Researcher: The target is a DUF1651 domain-containing protein from an unclassified Synechococcus.

Target sequence: MQDRSDLTTDRSLHQRGGEGWLVNGAQELVVQFRPFGAAPQSQWVELRTFRWVRPHLPVPQSQRRMPRSSAVDAWQHMLNLGWRRCAAPVR

Starting minibinder: EDDEAFEEMMRRLRELASKSPDAQRFLRKFEPYFRRWREEYRRARREGDDSWRDVMAKIIESWFDVRDAIQEHFLPP

Predicted complex (target, then binder):
């Protein structure tokens, strides 16, 4: 049986509030999507960009904040461009 | 080696701070902490102590906090 999860464009990966990590090995980048703000109804997500060349530490480069809906769009767009989910390179 | 990564992290902060003497003074207050955390990271990695992940997270979080403060409080947009 094949994995068919790629057939569902799946906001379920992103609907957890834009939290997670995407990696692009060809560009040597990893991006963290994290909730921004303490408010329970926070509508902002912070994206932190790191340059990551294994086996070295990820080197933080920049950050930006955007509305949650924009972060959902960016997450999907990045997956379409070949970015992949990954475990946090740091915890 | 990780030394190159750490040096790049600090170089980027110093370059950003170089645009303002107040930012340089602000950054200088944090450099000893980054150096101490770097040594803790090295020790934990060398000894196989999983605490290196927490140390690295602290380094990254502090790096962004310092960079953010410099950009927002000492530099024009």
């Amino acid at each position: 049986m094949q994995d068919r999860s790629d057939l569902t464009t799946d906001r379920s990966l992103h609907q957890r509030g834009g939290e997670g990590w995407l990696v692009n090995g060809a560009q040597e980048l990893v991006v963290q999507f994290r909730p921004f703000g303490a408010a329970p109804q926070s509508q902002w997500v912070e994206l932190r960009t790191f340059r990551w060349v294994r086996p070295h530490l990820p080197v933080p480069q920049s950050q930006r904040r955007m509305p949650r809906s924009s972060a959902v769009d960016a997450w999907q767009h990045m997956l379409n461009l070949g970015w992949r989910r990954c475990a946090a390179p740091v915890r | 080696e990780d030394d190159e990564a750490f040096e790049e992290m600090m170089r980027r902060l110093r370059e950003l701070a170089s645009k303002s003497p107040d930012a340089q003074r602000f950054l200088r207050k944090f450099e000893p902490y980054f150096r101490r955390w770097r040594e803790e990271y090295r020790r934990a990695r060398r000894e196989g102590d999983d605490s290196w992940r927490d140390v690295m997270a602290k380094i990254i979080e502090s790096w962004f906090d310092v960079r953010d403060a410099i950009q927002e409080h000492f530099l024009p947009p």

Modeller: All structures and effects here are computed rather than measured, and come from scoring the interface of each predicted complex.

Researcher: What happens when the starting binder takes A5N, K29R, I60V and R67Q?

Modeller: Together they are predicted to improve binding, and this design becomes the baseline. In the binder's first helix, A5 rests against target L57, whereas N5 hydrogen-bonds to that residue's backbone and to target R51, and touches V59. In the third helix, Q67 replaces glancing contacts with a hydrogen bond to target Q63, while V60 keeps target F50 but loses P60. Binder position 29 stays off the interface. The new hydrogen bonds may explain the gain, though no mutation is isolated.

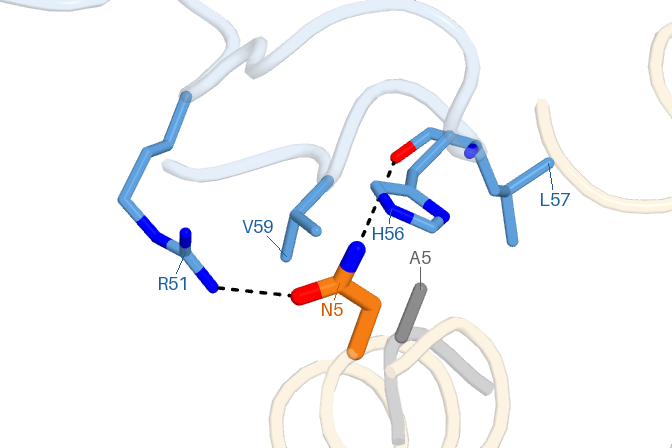
A5N near target R51, H56, L57 and V59, with the old side chain gray, the new one orange and target residues blue. Each close-up shows one of several predicted models, with close polar atoms joined by dashes; the text counts only contacts that most of the models share.

Researcher: What about adding E8M, R12M, R53K and W63V?

Modeller: That design is far inferior by the score, with no reliable placement on the target. In the baseline, binder E8, R12 and R53 only graze the target, while W63 lies against its P60. Those modest contacts don't reveal which change is responsible.

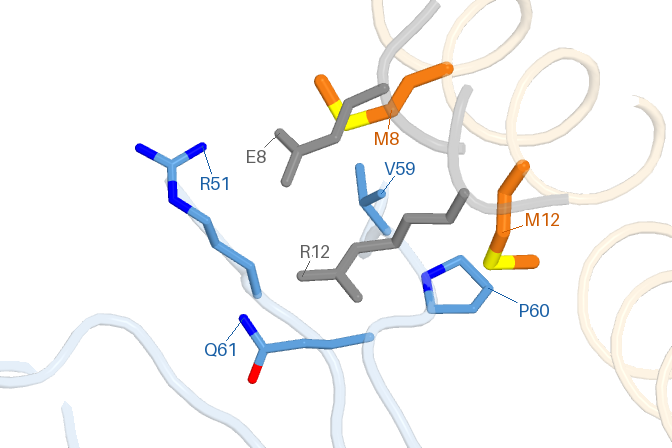
E8M and R12M beside target R51, V59, P60 and Q61.

Researcher: And F64M alone?

Modeller: It is predicted to be harmful, and the binder's position becomes uncertain. F64, in the third helix, sits against target R48, F50, P60 and Q63. Methionine is also hydrophobic, but its flexible chain probably cannot replace a broad, rigid ring across that patch.

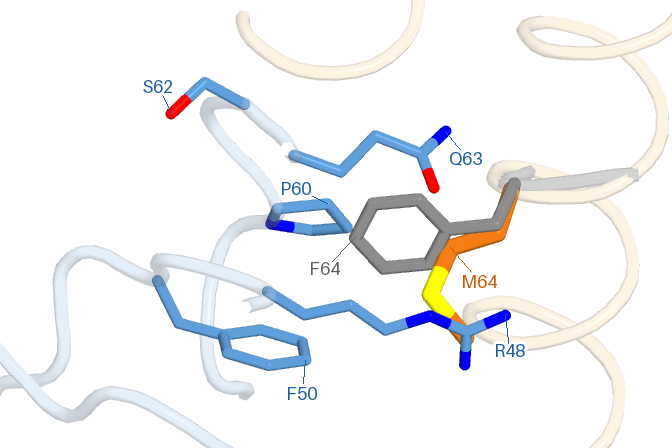
F64M, laid onto the baseline pose, with target R48, F50, P60, S62 and Q63.

Researcher: How do E1K, D2L, E8S and E61P fare?

Modeller: They are predicted to impair binding severely, leaving no trustworthy complex. In the baseline, binder E1 touches target H56, D2 hydrogen-bonds to H56 and the L57 backbone, and E61 forms a salt bridge with target R48. Every mutation here removes an acid facing an arginine-rich target, and proline may also distort the third helix.

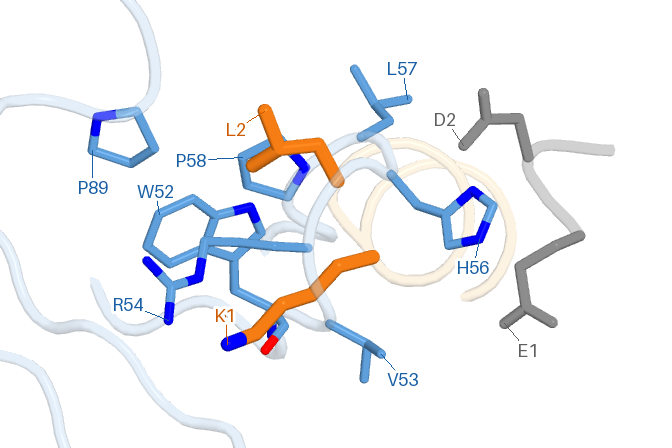
D2L and E1K, laid onto the baseline pose, near target R54, H56, L57 and P58.

Researcher: What does M56Y do?

Modeller: It is predicted to be very helpful, and the baseline now includes it. M56, in the binder's third helix, touches target L57, P58 and V90. Tyrosine gives up V90 but stays against L57 and hydrogen-bonds to the P58 backbone. Binder W52 also reaches L57 and W63 reaches target Q61, while D2 loses its contacts. A ring tipped with a hydroxyl seems to suit this loop, which offers both nonpolar side chains and an available backbone.

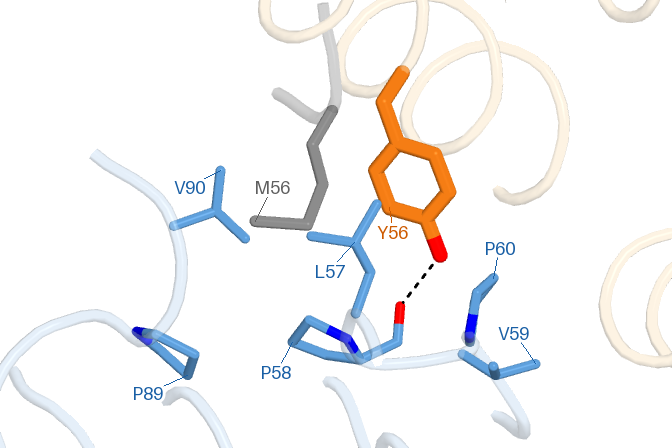
M56Y among target L57, P58, V59, P60 and V90.

Researcher: Suppose the same position changes again, with Y56D.

Modeller: That is predicted to be very harmful, so tyrosine stays. Aspartate still touches target L57 but loses the P58 hydrogen bond, and binder D2 regaining its bond to target H56 doesn't compensate. Aspartate is probably too short and too polar for this spot.

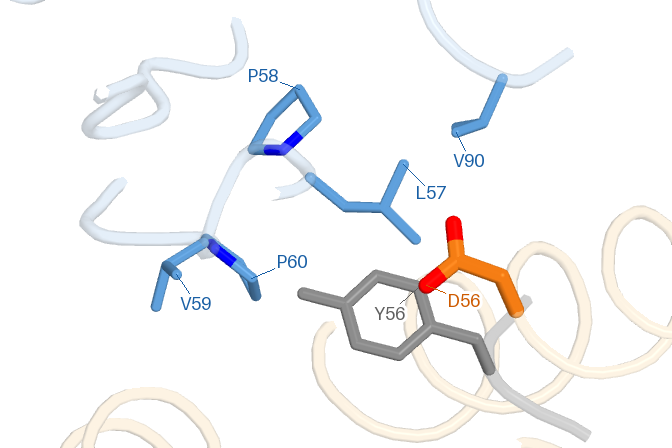
Y56D beside target L57, P58, V59 and P60.

Researcher: What about W63P with H73R?

Modeller: The pair is far inferior by the score and has no dependable pose. Binder W63 covers target P60 and Q61, while H73 makes no lasting contact. Proline lacks the backbone hydrogen a helix needs, so disruption of the third helix is a plausible cause, though untested alone.

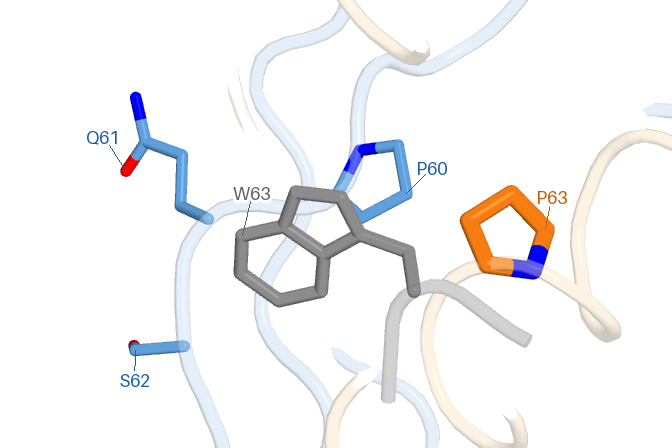
W63P next to target P60, Q61 and S62.

Researcher: How does the baseline respond to M9L, R12S, D54N and Y56E?

Modeller: Predicted binding is badly impaired, and the docking is unresolved. Binder M9 ordinarily touches target V59 and P60, R12 hydrogen-bonds to the target's Q61 backbone, and D54 pairs with target R91. Replacing Y56 with an acid echoes Y56D, making it a suspect, but the other changes may contribute.

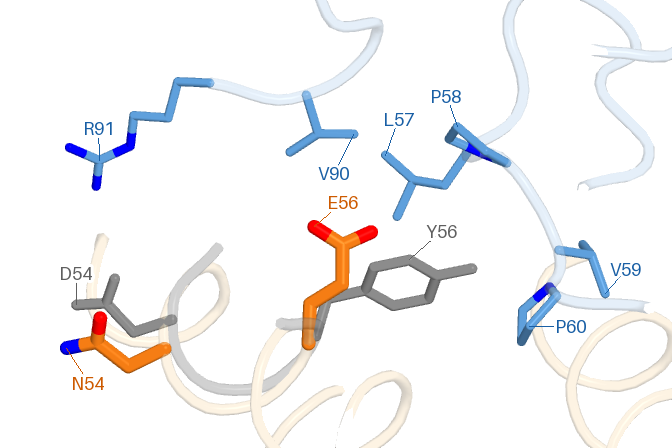
Y56E and D54N, laid onto the baseline pose, near target L57, P58, V90 and R91.

Researcher: And W63V together with F64K?

Modeller: They are predicted to be very harmful, with no convincing arrangement of the complex. Both binder rings that contact target P60 disappear. Lysine would also put a positive charge near target R48, on the patch F64 covers. That looks unfavorable, although this design cannot separate the two effects.

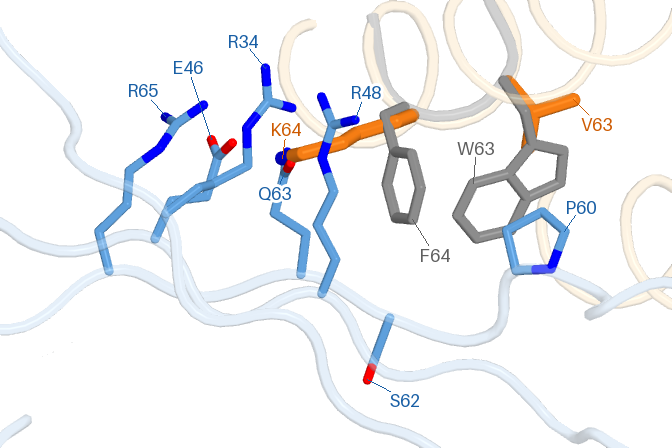
F64K and W63V, laid onto the baseline pose, near target R48, P60, S62, Q63 and R65.

Researcher: What comes of E8Q, M9L, Y41F and R53E?

Modeller: The set is predicted to be harmless but no real gain, so it isn't kept. Binder L9 preserves contact with target V59 and P60, and F41, in the second helix, still meets target L57. Q8 loses the salt bridge to target R51, while E53 turns a like-charge encounter with target R91 into a salt bridge. Those changes may offset each other.

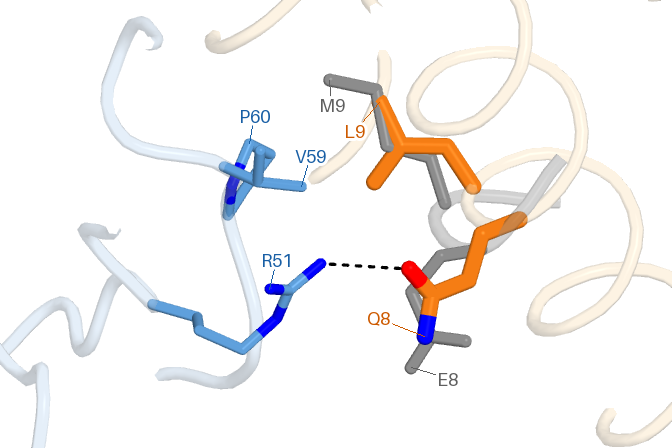
M9L and E8Q beside target R51, V59 and P60.

Researcher: What about M9F, D50W, E61D and W63Y?

Modeller: This design is far inferior by the score. Binder F9 retains target V59 and P60, and position 50 remains off the interface. The shorter D61 keeps the salt bridge to target R48 but loses R34, and Y63 keeps target P60 but loses Q61. Binder E8 also loses target R51, though W52 gains V90. Weaker charge pairing could contribute, as could crowding by F9.

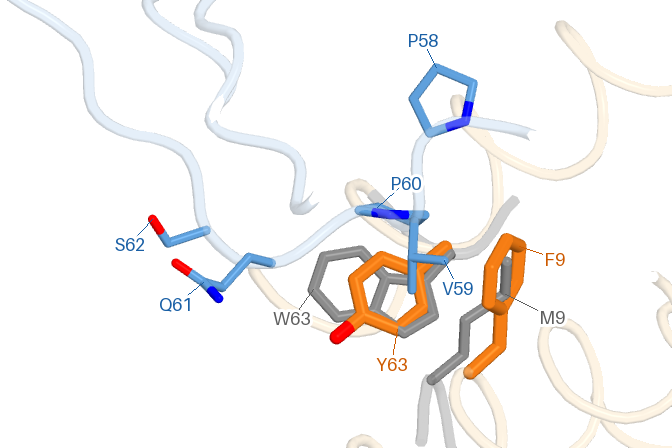
M9F and W63Y along target P58, V59, P60, Q61 and S62.

Researcher: What is the effect of V60D?

Modeller: It is predicted to impair binding sharply. In this baseline, binder V60 nestles against target F50 and P60, and aspartate hardly reaches either. Taking a charge out of water to face nonpolar rings is probably costly, and a new contact between binder W52 and target V90 doesn't make up for it.

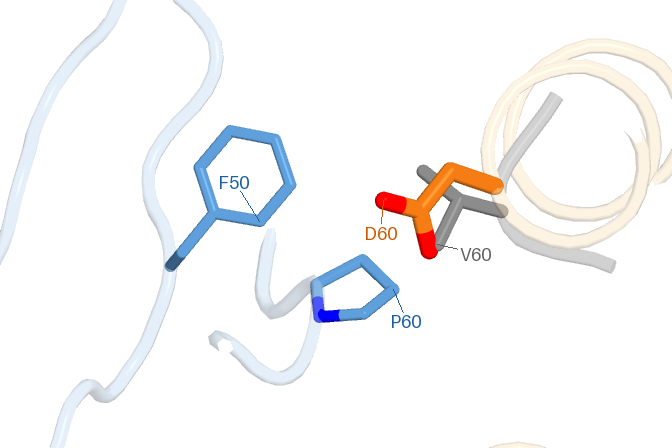
V60D facing target F50 and P60.

Researcher: How about N5H and F64D?

Modeller: The combination is predicted to be very harmful, and the binder finds no reliable position. It replaces N5, which hydrogen-bonds to target R51 and touches V59, and strips the ring from the patch around target F50 and P60. That fits the earlier losses at binder position 64, though histidine may share the blame.

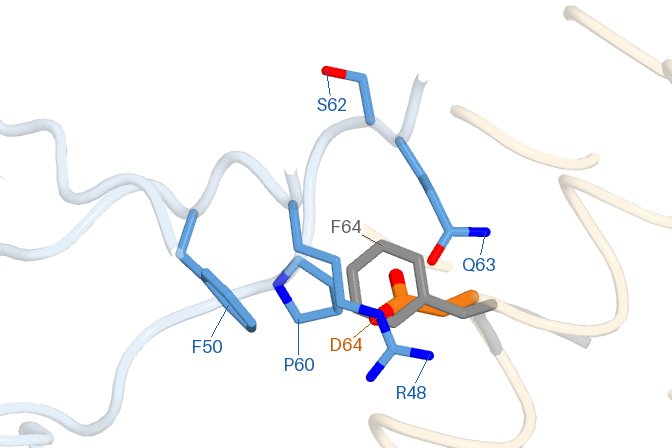
F64D, laid onto the baseline pose, with target R48, F50, P60, S62 and Q63.

Researcher: And D68W?

Modeller: It is about level by the score, so D68 stays. This binder aspartate hydrogen-bonds to target Q63 and pairs with R65, but lies near the like-charged target E46. Tryptophan lies against Q63 and R65 instead, while binder E61 loses target R34. Added packing and relief from repulsion may balance the lost polar contacts.

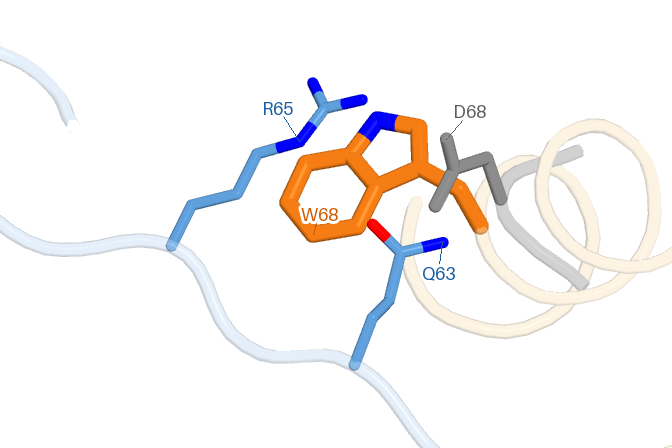
D68W next to target Q63 and R65.

Researcher: What happens with E8K, D54N, Y56E and V60T?

Modeller: They are predicted to impair binding greatly, and no credible pose emerges. The binder gives up the acids pairing with target R51 and R91, loses the tyrosine against L57 and P58, and places a polar group by F50 and P60. Any of these could matter.

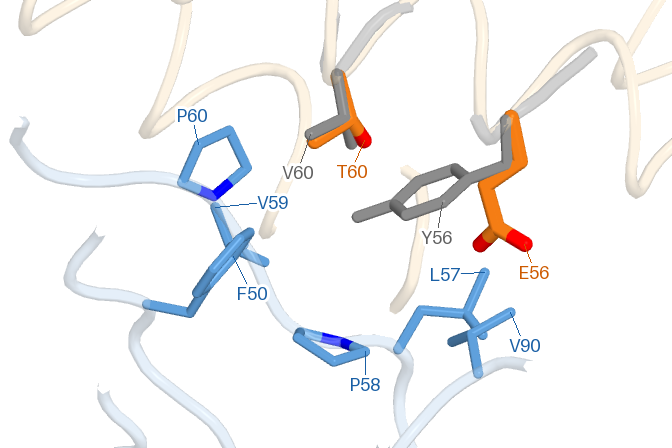
Y56E and V60T, laid onto the baseline pose, near target F50, L57, P58 and P60.

Researcher: What about R12I paired with W63V?

Modeller: That design is superior by the score and becomes the baseline. Binder I12 still touches target Q61, without arginine's backbone hydrogen bond, and V63 keeps target P60 while releasing Q61. Binder E8 now hydrogen-bonds to Q61 and lies against target R51 and V59, while M9 loses V59. The smaller side chains may let the first helix settle differently. Neither mutation earns separate credit, but the earlier losses involving W63V evidently depended on their context.

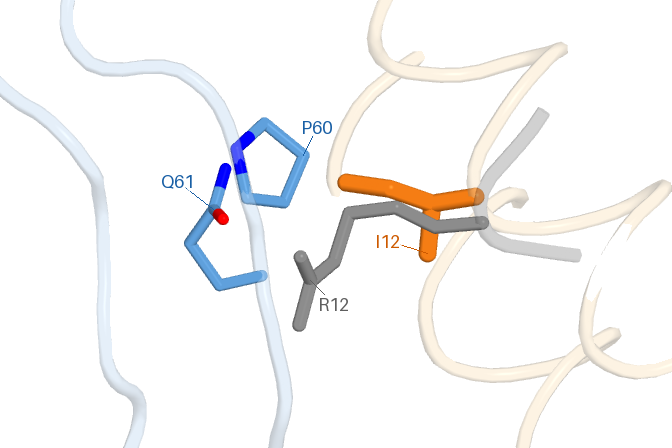
R12I beside target P60 and Q61.

Researcher: How do E1D, I12V, V60F and V63A compare?

Modeller: They are predicted to be very harmful. Each binder position keeps its target partners: H56 for D1, Q61 for V12, F50 and P60 for F60, and P60 for A63. Binder W52 and R53 even add contacts at the target's C-terminal end, so the contacts don't explain the drop. Phenylalanine may be too bulky, or the smaller residues may fit loosely.

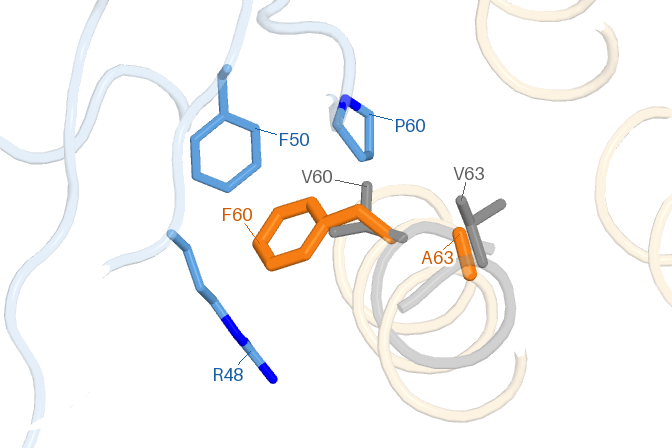
V60F and V63A near target R48, F50 and P60.

Researcher: And the binder's S62L?

Modeller: It is predicted to be neutral and isn't kept. Neither serine nor leucine makes lasting contact with the target, which probably explains the indifference. Elsewhere, binder R53 gains target V90, and E8 loses its packing against target R51.

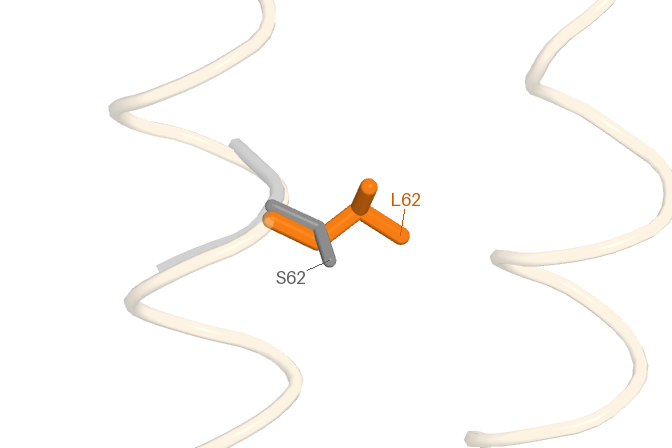
S62L, with no target residue close enough to be drawn.

Researcher: Which design is best overall?

Modeller: The one carrying A5N, R12I, K29R, M56Y, I60V, W63V and R67Q. It is far superior to the start by the score, and its interface is confidently predicted.

Final minibinder: EDDENFEEMMRILRELASKSPDAQRFLRRFEPYFRRWREEYRRARREGDDSWRDVYAKIVESVFDVQDAIQEHFLPP

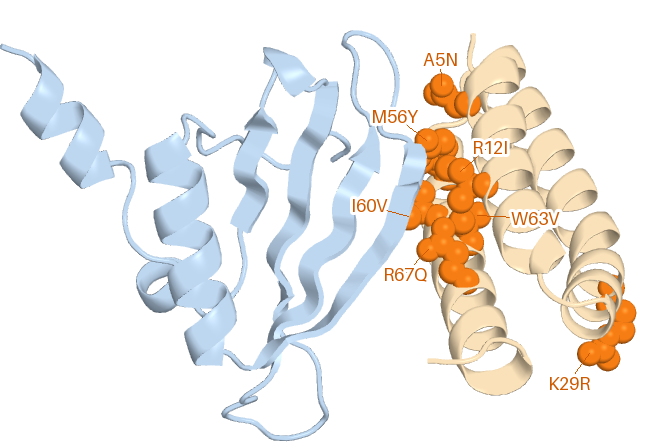
The whole final complex, with the target pale blue, the binder pale orange and side chains that differ from the start as orange spheres.

Researcher: What does this target want from a binder?

Modeller: The predictions favor hydrophobic cover for target F50 and the stretch from L57 to P60, surrounded by polar contacts. The clearest preferences are in the binder's third helix: tyrosine at 56 to touch L57 and bond to the P58 backbone, a compact hydrophobic residue such as valine at 60, and phenylalanine at 64. Binder Y41 and W52 help cover L57, and methionine or leucine at 9 meets P60. Isoleucine at 12 and valine at 63 are favored as a pair.

Around that core, the best design has N5 and Q67 hydrogen-bonding to the target backbone, and acids facing target arginines: E8 with R51, E61 with R34 and R48, and D68 with R65. These edges look more flexible, since position 68 also accepts tryptophan. The predictions argue against acids at binder positions 56 and 60, against replacing F64 and, less directly, against proline in the third helix or removing several acids at once.